# Editing a minibinder against a NusG-like domain

The starting design is a 65-residue minibinder that lays its second and third helices, and the loop between them, against a NusG-like N-terminal domain-containing protein from Alphaproteobacteria.

Target sequence: MLNWYVVKTKRLKEDFAKINLINQNFKVYSPIIKTIKKMGDKIIHLKKPLFPGYLFVQFDLNNSNWSKINNTLGVTSLLSISNTLSSVNLSDIDSLKAAEDENNFIIISKIQKPIMGRLYQILEGPFKGKQAKFKKKIDSKNVFLIVSLLGREINLNLPYNSIEPV

Starting design: MSLKEKLKELIEELEKKQEEKKKKGEPFDAALFEILKKSFEEYGDVDDDILKVWIALSEKALERN

In silico complex, binder last:
């Protein structure tokens, strides 16, 4: 059905290719990471493509509209492996989007792999300020945690961005 | 071990896993792995934050496959 595929762009033309693909009514994801570079006394905030020369496009392989992609300005080609278009795992796309801030820039602290059994502090909601043990990831945005209250373990379903490591 | 050395190890493990899955006829997450491999090969001096993201994605791919 709808899947995410990889597009190779010309170097430094990721945004140009993105705009042209969007104008052709494709859904496009170009993950951008926000980093800090120190240059002597200066701190410079940089915004870089996470994968230079690549971006992701969502389409249904059974529809004919994707044939336009290879001729789009800024696009080198769809990525094929052994002459086959391979889709990207949706959970990876979801994980990247879940790690974005309110301006859609990836924040590295949100991508750190949670460790089972590690304590996290709850930042919002009725359990704000309580510590919970990480149990498992439900999806790209939500996690299960275990809070111990009155000698009982309580399972919580919380957004990953509402917890932080202790 | 440096972040680059850790990523290189993960990519080598993913290549090995890819061959194992190919022999068994099982699916392997080839599209993301190709991007990770190509990005690492083409960029010798990337920010540590980018390397950390690539490592996290590689670890997830190993667990999934």
């Amino acid at each position: 059905m709808l899947n995410w595929y990889v597009v190779k762009t010309k170097r430094l033309k990721e945004d140009f290719a993105k705009i042209n693909l969007i104008n052709q009514n494709f859904k496009v994801y170009s993950p951008i990471i926000k980093t800090i570079k120190k240059m002597g006394d200066k701190i410079i905030h940089l915004k870089k493509p996470l994968f230079p020369g690549y971006l992701f496009v969502q389409f249904d392989l059974n529809n004919s509209n994707w044939s336009k992609i290879n001729n789009t300005l800024g696009v080198t080609s769809l990525l094929s492996i052994s002459n086959t278009l391979s889709s990207v795992n949706l959970s990876d796309i979801d994980s990247l989007k879940a790690a974005e801030d309110e301006n859609n820039f990836i924040i590295i602290s949100k991508i750190q792999k949670p460790i089972m059994g590690r304590l996290y502090q709850i930042l919002e909601g009725p359990f704000k300020g309580k510590q919970a043990k990480f149990k498992k990831k439900i999806d790209s945005k939500n996690v299960f945690l275990i809070v111990s209250l009155l000698g009982r373990e309580i399972n919580l379903n919380l957004p990953y961005n509402s917890i932080e490591p202790v | 071990m440096s972040l680059k050395e850790k990523l290189k190890e993960l990519i080598e493990e993913l290549e090995k896993k890819q061959e194992e899955k190919k022999k068994k006829g099982e699916p392997f997450d080839a599209a993301l792995f190709e991007i990770l491999k190509k990005s690492f090969e083409e960029y010798g001096d990337v920010d540590d934050d980018i390397l950390k993201v690539w490592i996290a994605l590689s670890e997830k791919a190993l667990e999934r496959n």

Binder helix 2 covers a hydrophobic patch around the target's Phe51, Tyr54 and Phe56. Helix 3 runs across target Leu50, Ile108 and Ile111 and ends in salt bridges to target Asp92 and Lys113, while the connecting loop lies beside target Thr35 and Lys48. All structures and binding effects here are model predictions, so experiments might show something different.

1. Binder Leu36, in helix 2, rests against target Phe51, so what happens when L36T makes it smaller and more polar? Predicted binding is about the same, and the edit is not kept. Threonine only grazes the ring, which suggests that the leucine's contact contributes little.

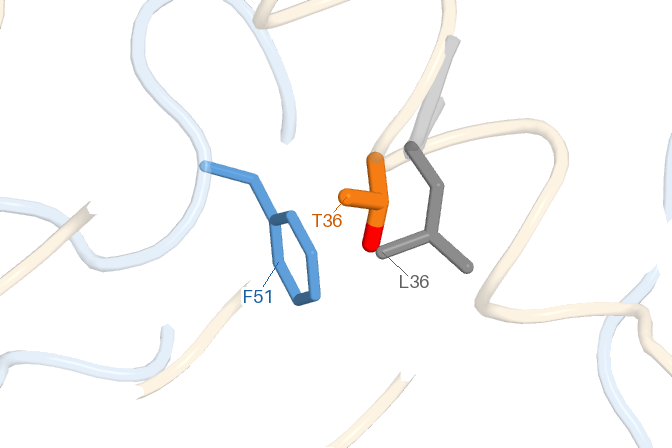
L36T beside target Phe51, with the old side chain in gray, the new one in orange and the target in blue. In every panel, a dashed line is a polar contact in that particular model; only those that persist from model to model count as bonds in the text.

2. In helix 3, binder Val53 meets target Leu50, Ile108 and Ile111, and binder Leu57 meets target Phe51 and Leu96. What comes of exchanging them with V53L and L57V? The variant is predicted to bind far more weakly and is dropped. Binder Leu53 keeps the valine's partners, but Val57 has no steady contact, and binder Leu36 loses target Phe51. Thinner cover over that ring or a poor fit at position 53 could be responsible: the same hydrophobic side chains need not fit once they trade places.

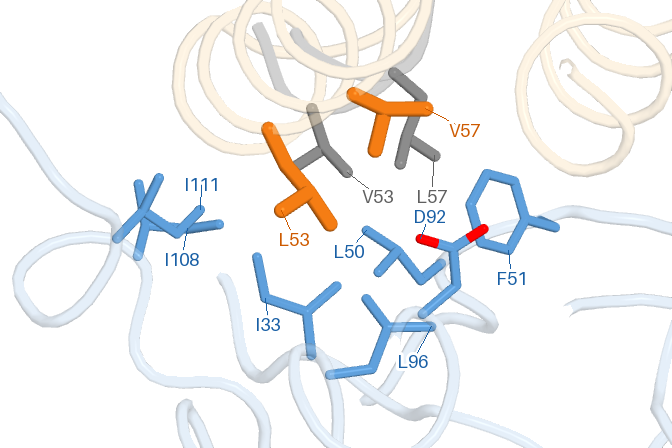
V53L and L57V among target Leu50, Phe51, Leu96, Ile108 and Ile111.

3. How does helix 2 take A31N and I35W, given that binder Ala31 touches target Ser86 and Val88, and binder Ile35 sits among target Val6, Phe51, Tyr54 and Phe56? The result is about level by the score, so neither edit stays. The asparagine hydrogen-bonds to target Asn89. The tryptophan keeps target Val6 and Phe56 but exchanges Phe51 and Tyr54 for Leu79, Ser86 and Val88, while binder Trp54 also loses target Phe51. Gains and losses may roughly cancel.

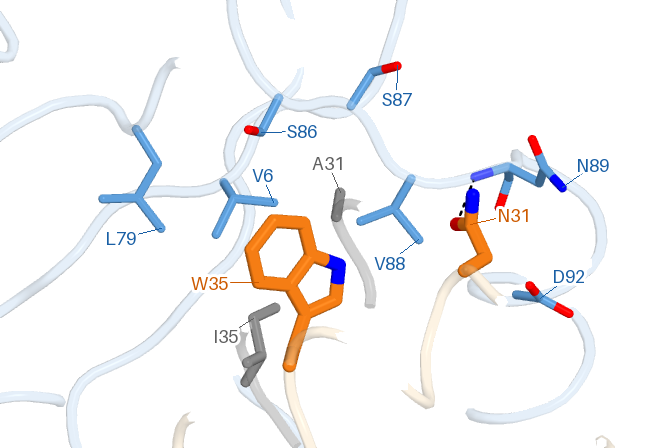
I35W and A31N with target Val6, Leu79, Ser86, Val88 and Asn89.

4. Binder Tyr43, in helix 2, lies against target Arg11 and Pro52. What does removing its hydroxyl with Y43F do? It leaves predicted binding essentially unchanged, and the tyrosine stays. Phenylalanine touches the same residues, so the ring probably supplies what matters in this contact.

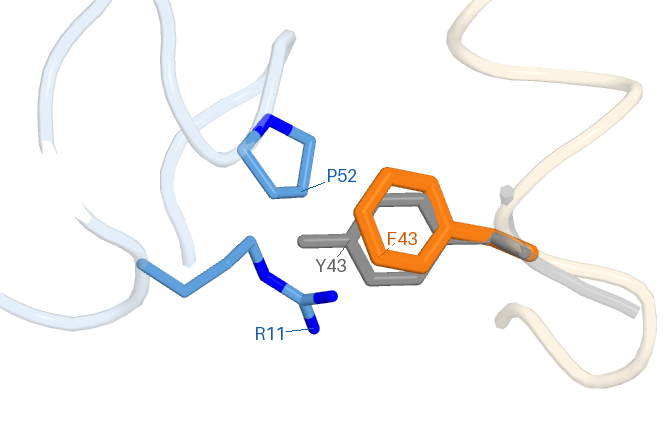
Y43F next to target Arg11 and Pro52.

5. What if helix 2 receives I35E, where the isoleucine meets target Val6, Phe51, Tyr54 and Phe56, along with E42K, where the glutamate just brushes target Tyr54? This pair is inferior by the score and is set aside. Binder Glu35 touches only target Leu79, and binder Lys42 comes near the like charge of target Lys8. A carboxylate is costly to bury and neighboring positive charges repel, so either edit could account for the loss.

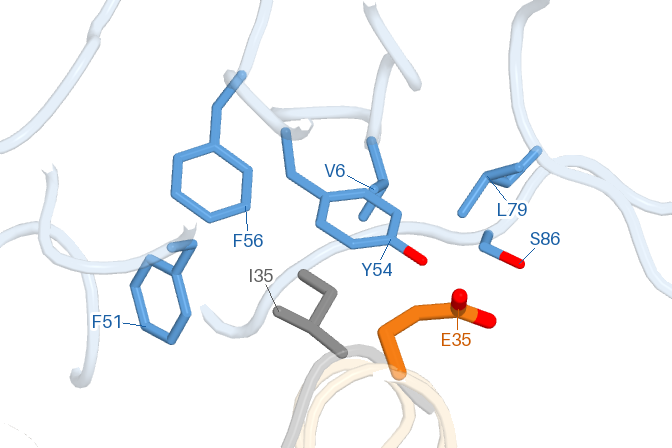
I35E with target Val6, Phe51, Tyr54, Phe56 and Leu79.

6. Binder Ser39 in helix 2 lightly touches target Phe51 and Tyr54, while binder Arg64 in helix 3 lies against target Asn89 and forms a salt bridge with Asp92. How do S39K and R64I fare? They give a design predicted to bind more weakly, and both are discarded. The lysine reaches target Tyr54 and hydrogen-bonds to the backbone of Pro52, but the isoleucine finds no lasting partner and the binder shifts on the target. The lost salt bridge, or the shift, may outweigh the new bond.

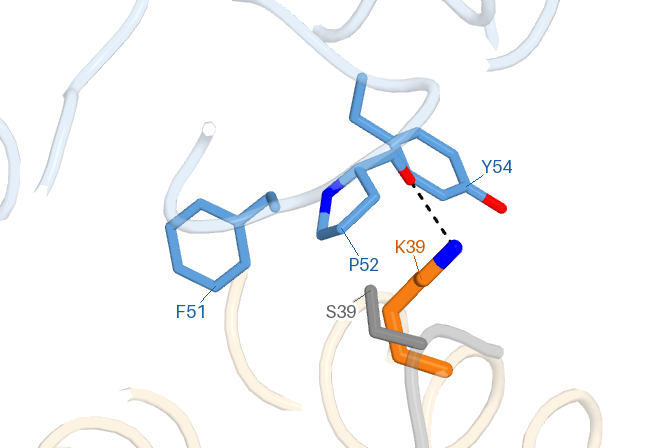
S39K near target Phe51, Pro52 and Tyr54.

7. In helix 3, binder Trp54 hydrogen-bonds to the backbone of target Leu50 and leans on Phe51. What follows from W54N, which offers a smaller hydrogen-bond donor? By the score the variant is inferior, so tryptophan remains. Asparagine scarcely reaches either residue, the hydrogen bond is gone, and binder Leu36 also loses target Phe51. A donor here apparently needs enough reach to meet the backbone and enough surface to cover the neighboring ring.

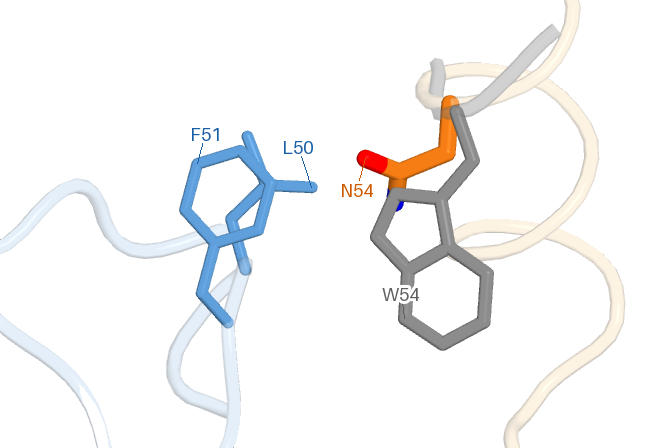
W54N beside target Leu50 and Phe51.

8. Binder Ser39 makes only glancing contact with target Phe51 and Tyr54, so what does S39D do on its own? There is no clear change in predicted binding, and the starting design is still the best design so far. Aspartate settles against target Pro52 and Tyr54, and binder Asp29 gains a hydrogen bond to target Asn89. The cost of drawing a charge partly out of water may offset the added contact.

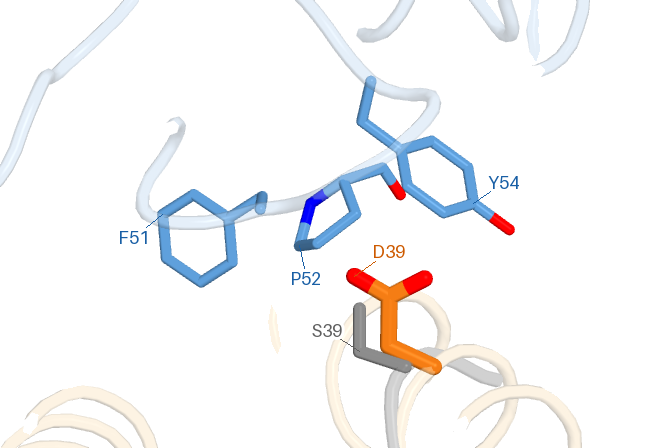
S39D with target Phe51, Pro52 and Tyr54.

9. In the loop, binder Asp47 has a hydrogen bond to target Thr35 and a salt bridge with Lys48; in helix 3, binder Ala56 touches target Ile111. What is the effect of D47Y with A56E? The design is predicted to bind more tightly, and both edits are carried forward. The tyrosine lies across target Thr35, Leu46 and Lys48, the glutamate stays against Ile111, and binder Asp49 now hydrogen-bonds to target Thr35. Binder Asp29 also no longer sits near the like charge of target Asp92. A broad ring on these strands may be worth more than the old salt bridge, although the trial cannot separate the two edits.

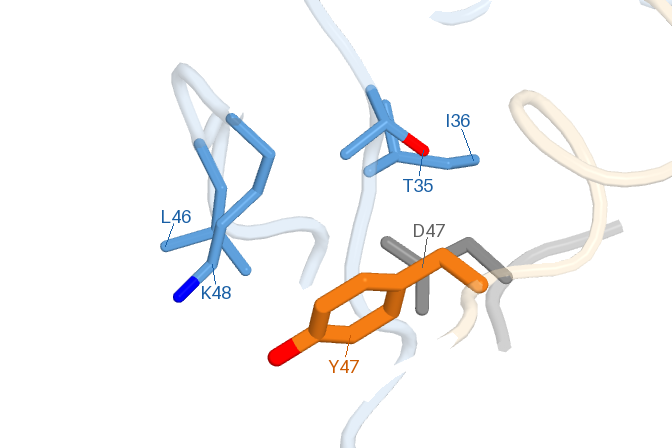
D47Y against target Thr35, Ile36, Leu46 and Lys48.

10. Starting from that design, what do I35N and I50V do, when binder Ile35 occupies the patch around target Phe51 and binder Ile50, in helix 3, touches target Ile33? The variant is far inferior by the score and is not kept. The binder adopts a different pose, with the asparagine bonded to the backbone of target Pro52 and the valine against target Leu50 and Ile111. Losing a hydrophobic anchor at position 35 plausibly lets the binder move, though the shorter side chain at 50 may contribute.

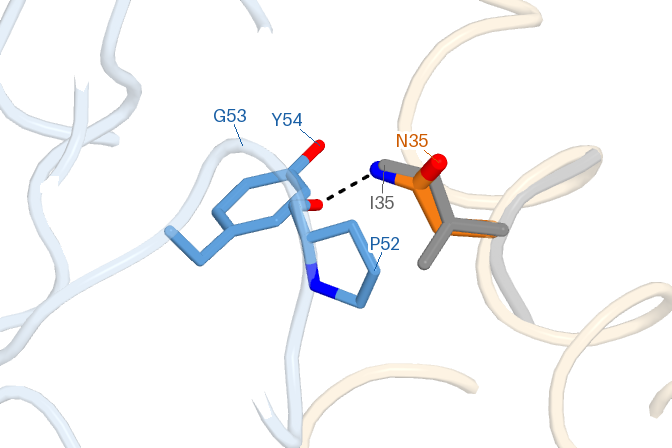
I35N near target Pro52, Gly53 and Tyr54, with the old binder laid onto the new pose.

11. Binder Glu56 touches target Ile111, and binder Arg64 engages target Asn89 and Asp92. Where do E56Y and R64N lead? To a design predicted to bind more weakly, so neither is retained. The new tyrosine still meets Ile111, but the asparagine makes no stable contact, and binder Asp29 is again close to target Asp92. As in trial 6, a decline accompanies the loss of the arginine's salt bridge, which is suggestive even though each trial includes another edit.

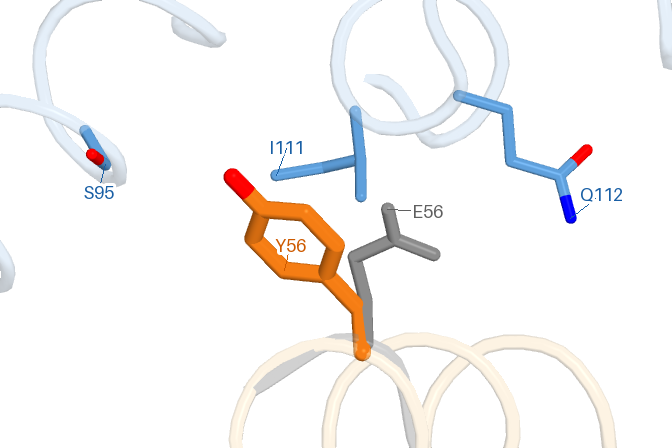
E56Y with target Ser95, Ile111 and Gln112.

12. Binder Lys60, in helix 3, forms a salt bridge with target Asp92 and hydrogen bonds to Ser95 and the backbone of Ser91. What happens with K60M, together with E56A, which restores alanine beside target Ile111? Predicted binding is far weaker, and the pair is dropped. Methionine turns to target Ile111 and makes none of the lysine's polar contacts, while alanine touches Ile111 and Gln112. The missing charged amine is the likelier cause, but undoing A56E may also cost something.

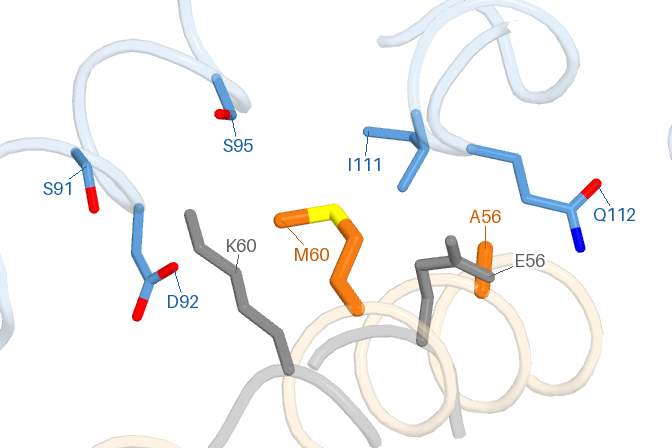
K60M and E56A among target Ser91, Asp92, Ser95, Ile111 and Gln112.

13. How does the design respond to Y47L, where the loop tyrosine covers target Thr35, Leu46 and Lys48, combined with V53W, where the valine meets target Leu50 and Ile111? It comes out far inferior by the score, and both edits are left behind. Leucine gives up target Thr35. Tryptophan spreads to target Phe51, Leu96, Ile106 and Ile108, but binder Trp54 loses Phe51 and helix 2 loses contact with target Leu79 and Ser86. The bulky ring may be wedging its neighbors away, with the smaller loop residue perhaps adding to the loss.

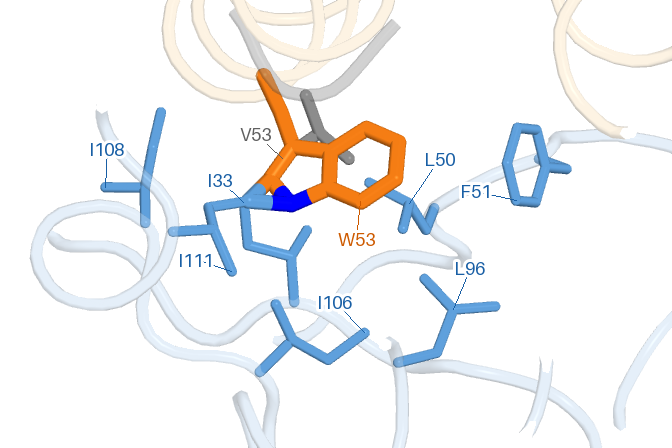
V53W amid target Leu50, Phe51, Leu96, Ile106, Ile108 and Ile111.

14. Early in helix 3, binder Asp49 hydrogen-bonds to target Thr35, touches Ile108 and sits near the like charge of Glu164. What results from D49H plus V53T, which edits the valine facing target Leu50 and Ile111? The variant is predicted to bind far more weakly and is set aside. It cannot be placed on the target with confidence, so there are no contacts to explain the result. Disturbing the bond to Thr35 and putting a hydroxyl among hydrophobic residues are both possible causes.

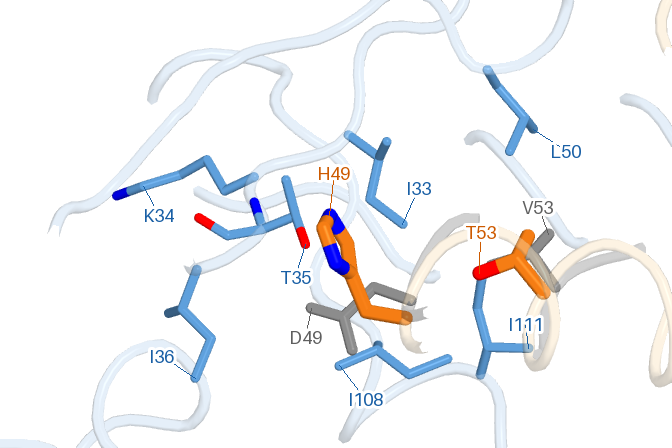
D49H and V53T laid onto the earlier design's pose, near target Ile33, Thr35, Leu50, Ile108 and Ile111.

15. Binder Trp54 still bonds to the backbone of target Leu50 and rests on Phe51. What does W54Y make of this site? The edit is superior by the score and joins the best design so far. The tyrosine keeps the backbone hydrogen bond and lies against both Leu50 and Phe51. Binder Leu57 loses Phe51, but binder Glu34, Ser39 and Glu42 gain contact with target Ile81, Phe51 and Pro52, respectively. Unlike asparagine, tyrosine has both reach and an aromatic face, and its slimmer ring may let helix 2 settle closer.

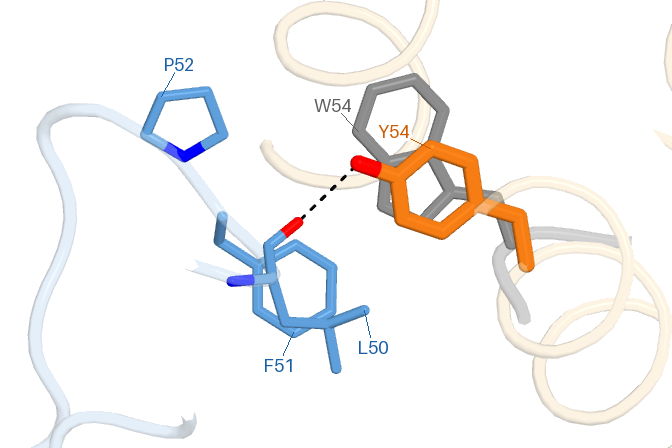
W54Y with target Leu50, Phe51 and Pro52.

16. Binder Lys38, in helix 2, lies along the target's Tyr54, so what does K38R bring? The two designs are comparable by the score, and lysine is retained. Arginine touches the same ring, suggesting that either long, positive side chain serves.

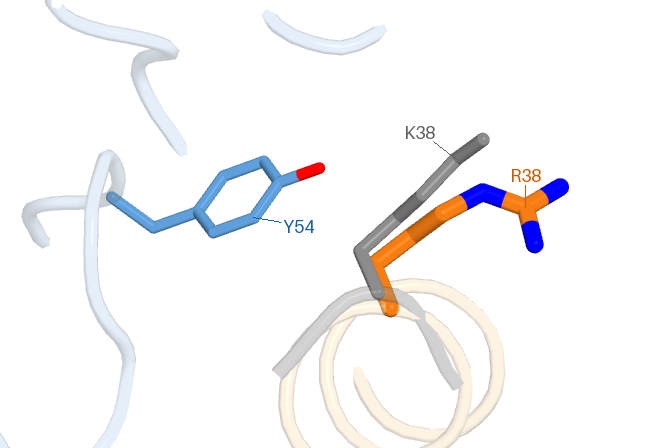
K38R beside target Tyr54.

17. Binder Asp29, in the loop before helix 2, just reaches target Asn89, while binder Lys60 bonds to target Ser91, Asp92 and Ser95 but lies near the like charge of Lys137. How do D29E and K60W turn out? Binding is predicted to be much weaker, so neither is adopted. The glutamate holds no steady contact, the tryptophan rests on target Ser95 and Ile111 without the lysine's bonds, and helix 2 loses contact with target Leu79 and Ile81. Read alongside trial 12, this points to the value of the lysine's polar network, although position 60 is never edited alone.

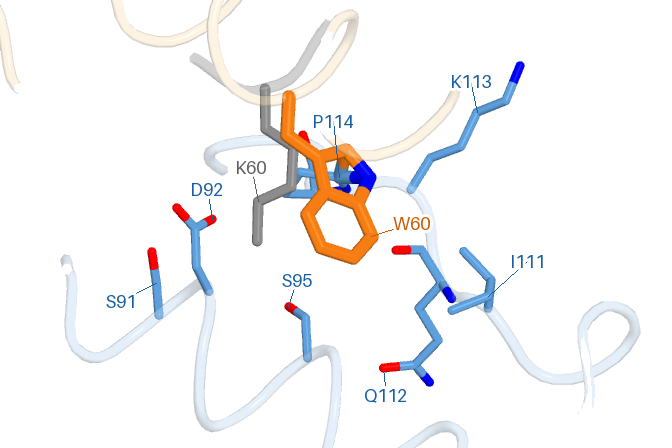
K60W near target Ser91, Asp92, Ser95 and Ile111.

18. Binder Val53 touches target Leu50 and Ile111, and binder Leu57 now lies against target Asp92. What do V53I and L57M change? Predicted binding stays about where it was, and the edits are not carried forward. Isoleucine adds target Ile33 and Ile108, and methionine reaches target Phe51 and Leu96. Unlike the swap in trial 2, this pair keeps a beta-branched hydrophobic residue at 53 and a long one at 57, which may be why it is tolerated. The contacts do not explain why the extra packing brings no gain.

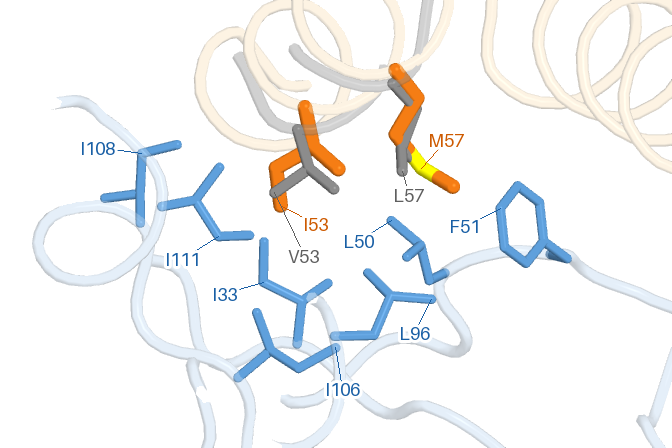
V53I and L57M among target Ile33, Leu50, Phe51, Leu96, Ile108 and Ile111.

The best design overall comes from trial 15 and carries D47Y, W54Y and A56E. It is predicted to bind far more tightly than the starting design, and its interface is modelled with confidence.

Final design: MSLKEKLKELIEELEKKQEEKKKKGEPFDAALFEILKKSFEEYGDVYDDILKVYIELSEKALERN

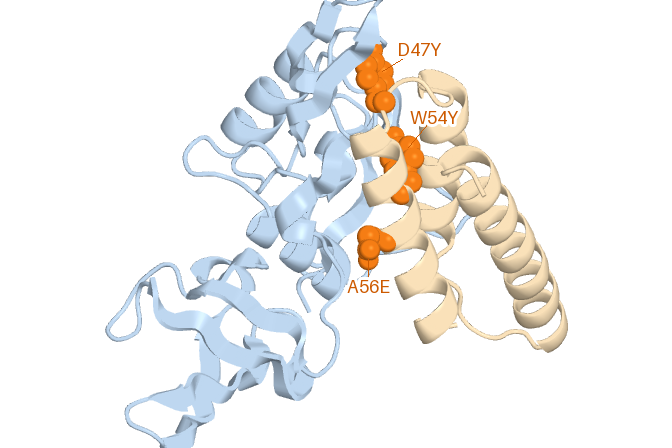
The whole final complex, with the target in pale blue, the binder in pale orange and the side chains that differ from the start as orange spheres.

Against this target, the predictions favor well-fitted hydrophobic cover around its Leu50 and Phe51. Binder position 54 does best with an aromatic side chain that can also hydrogen-bond to the target's backbone, with tyrosine ahead of tryptophan and asparagine behind. Position 35 appears to need a hydrophobic residue, and position 53 a compact, beta-branched hydrophobic one such as valine or isoleucine, accompanied by leucine or methionine at 57. Around that core, the favored design pairs tyrosine at 47, on the target's strands, with glutamate at 56. It also keeps binder Asp49 bonded to target Thr35, and binder Lys60 and Arg64 bridged to target Asp92. Binder positions 36, 38, 39 and 43 each tolerate the single edit tried there.

The predictions disfavor variants with glutamate or asparagine at binder position 35, leucine, tryptophan or threonine at 53, a short side chain at 54 or 57, or no positive charge at 60 or 64. Apart from position 54, these warnings rest on paired edits. Added contact alone is a poor guide: the predictions favor side chains that fit while leaving the hydrophobic core and the bonds around target Asp92 in place.